User: The target is a probable molybdenum cofactor guanylyltransferase from Fusobacteriaceae.

Target sequence: MSRYKKTAVILAGGEGSRMGHIDKAFLKYNGKTFIQCILEKVDGYEEILIVSNSPEKYKDHKIKVVEDRVKGIGPLGGIYTGLINSSYDEVLILSCDTPFQNRNFLKYLGEMSGDYKVALPVHREGREPLTALYKKSLIGDIEKLIESKMHKIAFLYDNNPVKKVDIDKLPENIDIKNGFRNINTIEELREVGGEKE

Starting binder: MKEELKEILEELYEINEELKEAESSVFKLIREVLNDGNISKEDREKILEKLLKIDEEIDKLENIVIKSIKKVKKALKQ

Expert: All structures and effects on binding described here come from computation, not from experiment.

User: What do the binder replacements E23K and K73A do?

Expert: Predicted affinity falls sharply. In the starting design, our template, Glu23 forms a salt bridge with target Lys152, and Lys73 with target Glu125. The variant cannot be placed reliably, but reversing one charge and removing the other probably undoes both pairings.

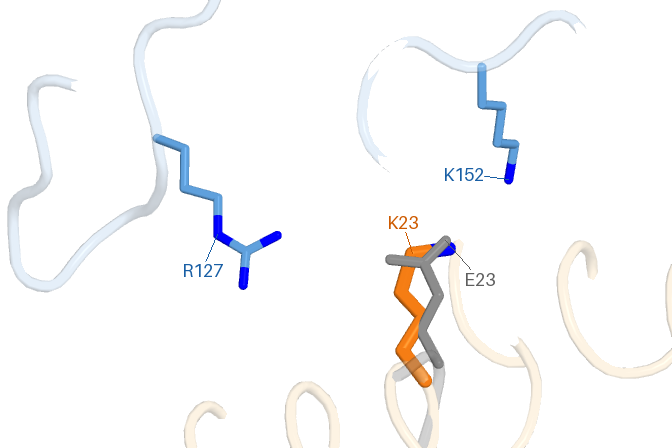
E23K near target Arg127 and Lys152, with the old side chain gray, the new one orange and target residues blue. Throughout, dashed lines are the polar contacts of just the one model drawn; the text goes by what most predictions agree on, which may be fewer bonds.

User: And I30V, in helix 1?

Expert: It is predicted to be tolerated, with no clear gain. The smaller valine still rests against target Met150 and Phe155, while binder Leu48 picks up Met150 and Leu52 picks up Phe155. The template keeps Ile30.

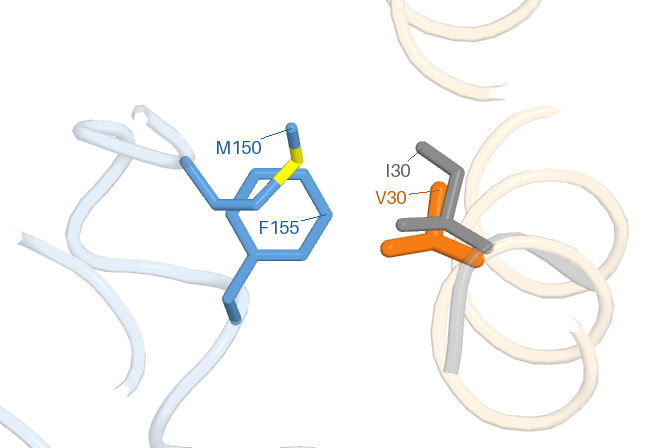
I30V beside target Met150 and Phe155.

User: What about N16M with K20L?

Expert: Computed binding is essentially unchanged. Old and new side chains alike only graze the target loop around Glu125 and Gly126, so the added hydrophobic surface seems to go unused. Neither replacement is kept.

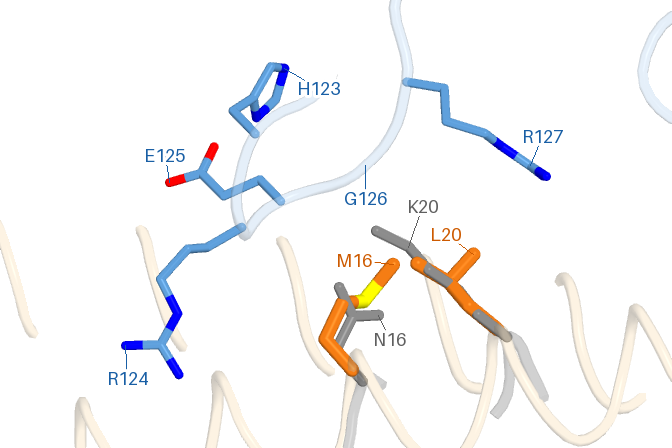
N16M and K20L along the target loop from His123 to Arg127.

User: The next step combines E17R and D55N.

Expert: The modelled interaction gets weaker, and the variant's position is uncertain. Binder Glu17 only brushes target Arg124, but Asp55 forms a salt bridge with target Lys152. Neutralizing that acid or bringing arginine near arginine could each be responsible.

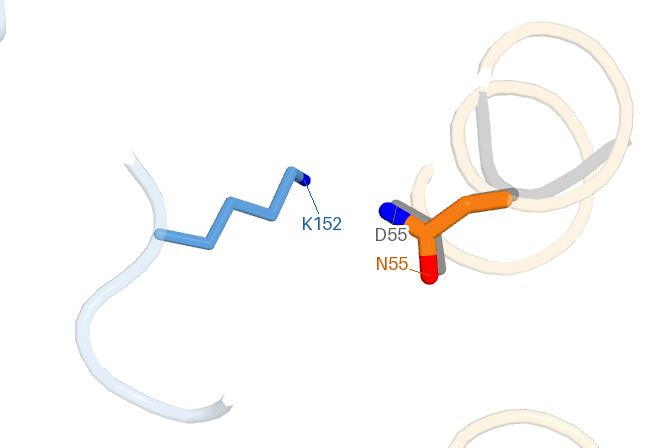
D55N near target Lys152.

User: How do Y13K, L48F and D59L fare together?

Expert: They are predicted to be very damaging, leaving no dependable model of the complex. In the template, Tyr13 lies against target Arg124, Leu48 skims target Met150, and Asp59 pairs with target Lys152. Another cation near Arg124 and the lost acid are plausible causes, though neither is isolated.

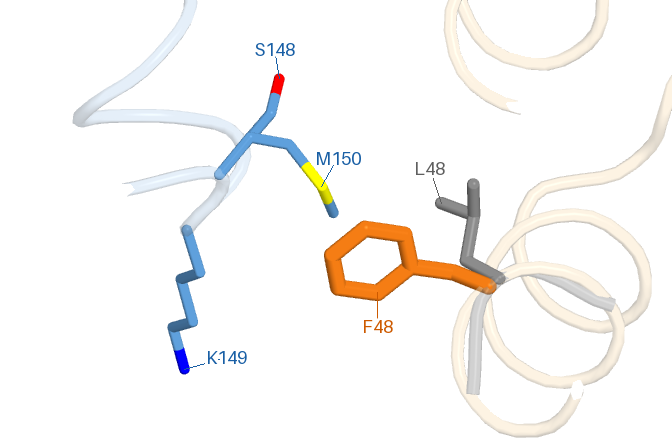
L48F, overlaid on the template's pose, near target Ser148, Lys149 and Met150.

User: And E10M, Y13W and L48I?

Expert: Computed binding goes down, with no trustworthy placement. Methionine cannot reproduce binder Glu10's salt bridge to target Arg124, and tryptophan may fit that arginine differently from Tyr13. Leu48 has little contact to lose, but the effects cannot be separated.

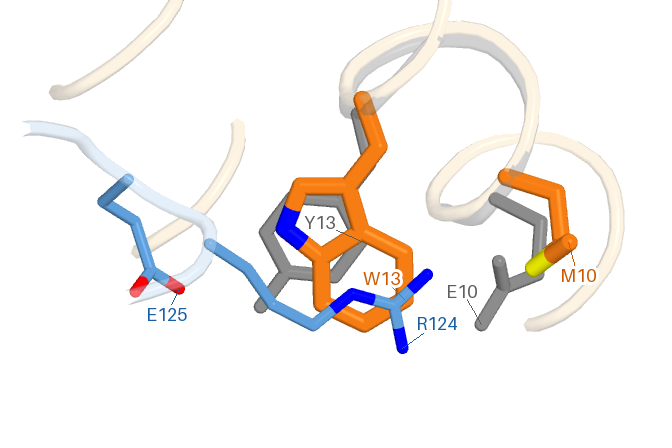
E10M and Y13W near target Arg124 and Glu125.

User: What happens with E10W, E23D and L52F?

Expert: Predicted affinity drops steeply. This step removes the acid facing target Arg124, shortens one facing target Lys152, and enlarges a side chain touching target Met150. Without a reliable docked structure, the cause remains open.

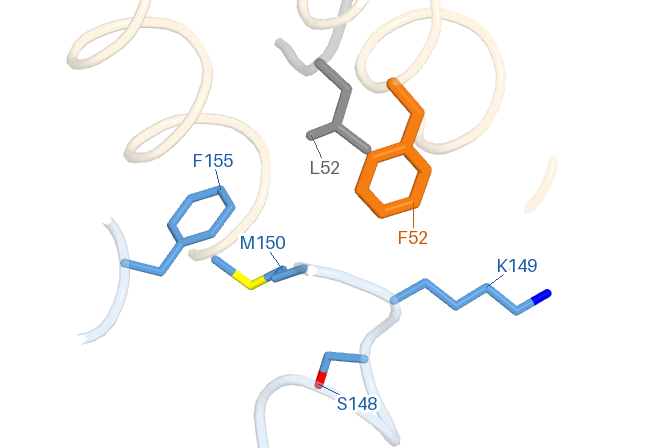
L52F near target Ser148, Lys149, Met150 and Phe155.

User: What does L34N do alone?

Expert: The modelled interaction weakens. Binder Leu34 sits against target Ser148, whereas asparagine hardly reaches Ser148 or Met150. Binder Arg31 also loses its salt bridge to target Asp141, and Leu52 leaves Met150. This spot appears to favor a nonpolar side chain.

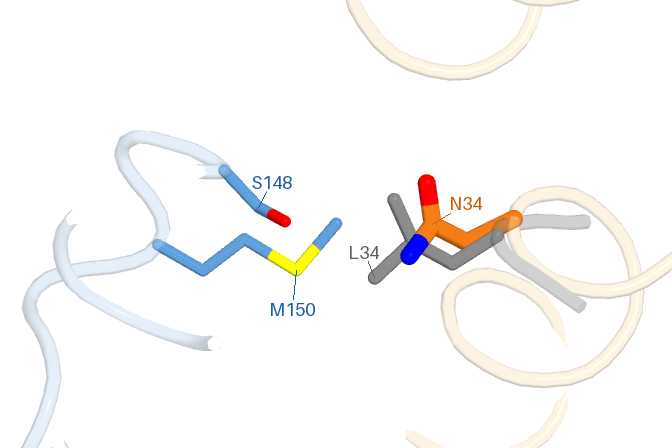
L34N beside target Ser148 and Met150.

User: How about K20Q with E23D?

Expert: This pair is predicted to be damaging. Binder Gln20 stays peripheral, and Asp23 still pairs with target Lys152. However, binder Arg31 loses its links to target Asp141 and the Phe155 backbone, and Leu34 leaves target Ser148. The shorter acid may shift helix 1, though that is unproven. The starting design remains the template.

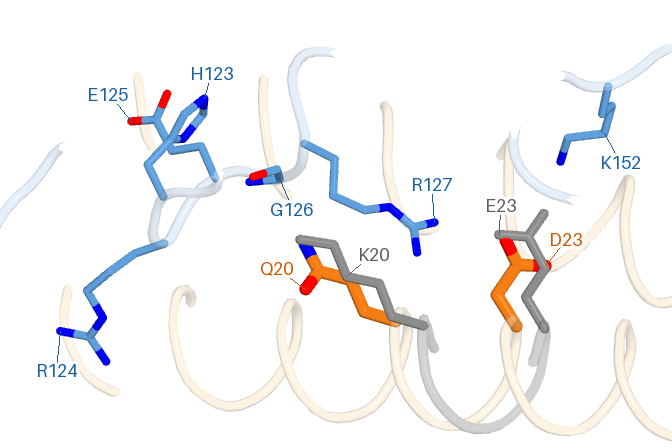
K20Q and E23D near target Lys152 and the His123 to Arg127 loop.

User: What about F27H?

Expert: Predicted affinity rises substantially. Binder Phe27 contacts target Lys152, Ala154 and Phe155. Histidine keeps the latter two and adds packing and a hydrogen bond with target Asp158, which binder Lys28 now touches too. A ring with polar nitrogens apparently suits this border between hydrophobic and charged surface. This becomes the template.

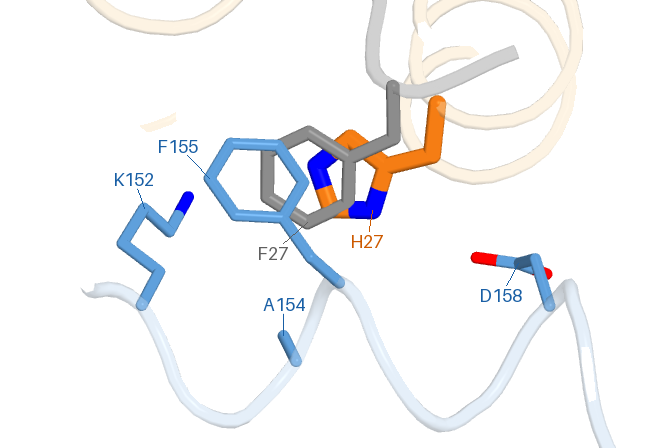
F27H among target Lys152, Ala154, Phe155 and Asp158.

User: The next step brings K20Y, L34M and K70H.

Expert: The modelled interaction gets stronger. Binder Lys20 sits near the like-charged target Arg127, whereas tyrosine lies against Gly126 and Arg127. Met34 retains Leu34's contact in this template with target Met150 and adds Leu145. His70 hydrogen-bonds to target Glu125, where Lys70 has no lasting contact. Any of these could help, although binder His27 loses its hydrogen bond to target Asp158. All three enter the template.

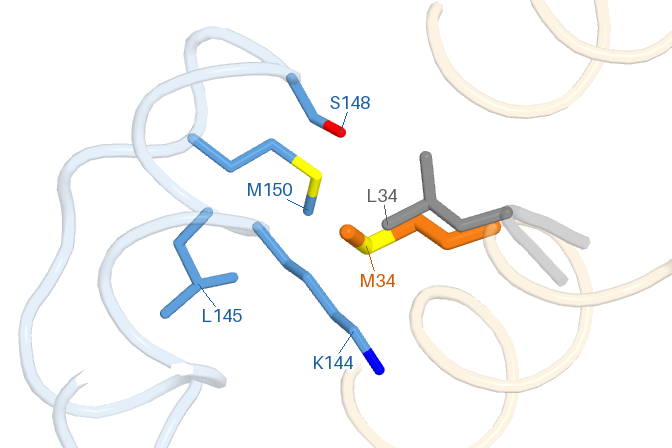
L34M near target Lys144, Leu145, Ser148 and Met150.

User: And K28R with L52F?

Expert: Computed binding holds about level. Binder Arg28 makes less contact with target Asp158 than lysine does, and position 52 trades target Phe155 for Met150. Binder His27 regains its hydrogen bond to Asp158 but stops packing against target Lys152. These exchanges may cancel, and the template stays.

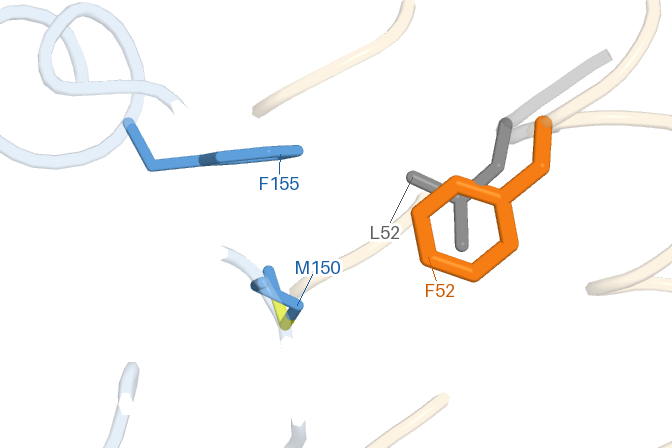
L52F beside target Met150 and Phe155.

User: What does S24N do?

Expert: Predicted affinity falls. Binder Ser24 hydrogen-bonds to target Asp158, while asparagine makes only glancing contact. The short hydroxyl probably has a geometry that the longer amide cannot match, so serine stays.

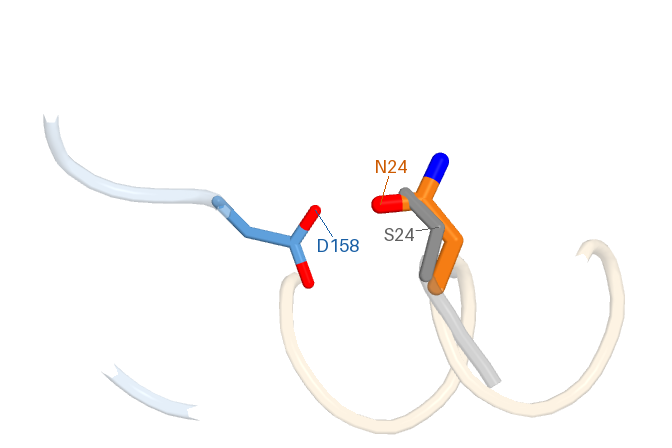
S24N beside target Asp158.

User: How do R31F and N35D fare?

Expert: Together they are predicted to be advantageous, and both join the template. Binder Phe31 gives up arginine's salt bridge to target Asp141 and hydrogen bond to the Phe155 backbone, but packs against Phe155 as well as Leu145 and Asn159. Binder His27 gains hydrogen bonds to target Lys152 and Asp158, while Lys28 and Ile30 lose contacts. Position 35 has no persistent target contact either way, so aromatic packing is the likelier explanation, though it is not isolated.

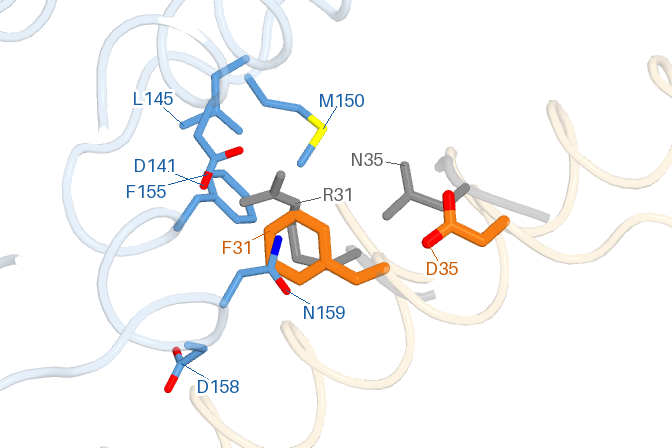
R31F and N35D with target Asp141, Leu145, Met150, Phe155, Asp158 and Asn159.

User: What about I69E, in helix 2?

Expert: Computed binding goes down. Binder Ile69 leans on target Glu125, and glutamate loses that contact, plausibly through charge repulsion. Binder Ile66 also leaves Glu125, while Asn16 and Glu17 lose their links to target Arg124. Isoleucine stays.

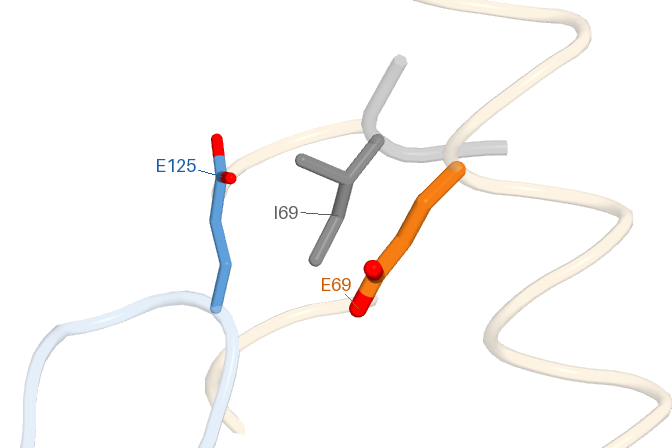
I69E beside target Glu125.

User: And L52Q?

Expert: The modelled interaction gets weaker. Binder Leu52 contacts target Phe155, whereas glutamine contacts Met150. Binder His27, Lys28 and Ile30 gain contacts, but His27 loses its hydrogen bond to target Lys152 and Met34 leaves Met150. Phenylalanine makes the same switch of partner without a net predicted cost when paired with K28R, so polarity is the likelier problem. Leucine stays.

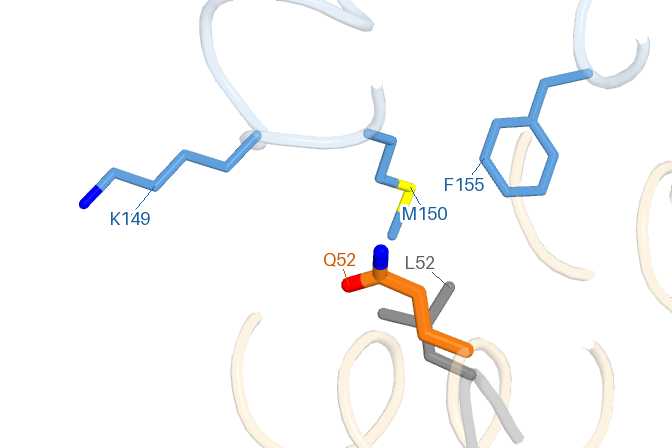
L52Q near target Lys149, Met150 and Phe155.

User: Which design is best overall?

Expert: The one carrying K20Y, F27H, R31F, L34M, N35D and K70H. Its predicted binding is far stronger than the starting design's, and its interface is modelled with confidence.

Final binder: MKEELKEILEELYEINEELYEAESSVHKLIFEVMDDGNISKEDREKILEKLLKIDEEIDKLENIVIKSIHKVKKALKQ

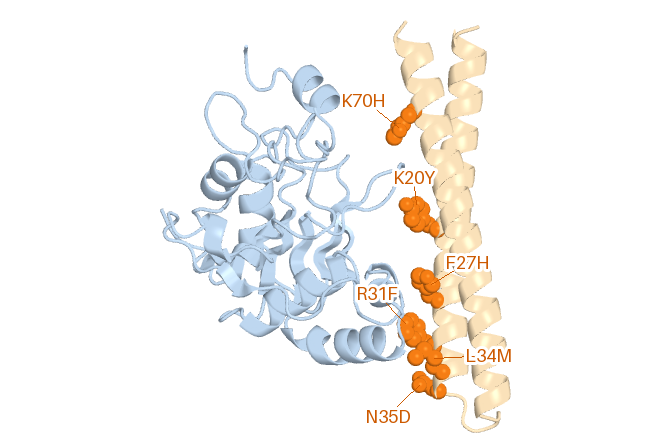
The final complex, with the target pale blue, the binder pale orange and side chains that differ from the start as orange spheres.

User: What does this target want from a binder?

Expert: The predictions favor nonpolar side chains over the target's Leu145, Met150 and Phe155, supplied by binder Phe31, Met34 and Leu52. Beside that patch, they favor histidine at binder position 27, the largest single gain, reaching target Lys152 and Asp158, and a small hydroxyl at 24 for Asp158.

Acids meet the target's basic residues: binder Glu23, Asp55 and Asp59 at Lys152, and Glu10 and Glu17 at Arg124. Binder Tyr13 and Tyr20 lie along the target's Arg124 to Arg127 loop, whose Glu125 is met by packing from binder Ile66 and Ile69, a hydrogen bond from His70 and a salt bridge from Lys73.

The predictions argue against polar amides at binder positions 34 and 52, asparagine at 24 and an acid at 69. Removing or reversing the salt-bridging acids also looks unfavorable, though that evidence comes only from combined replacements.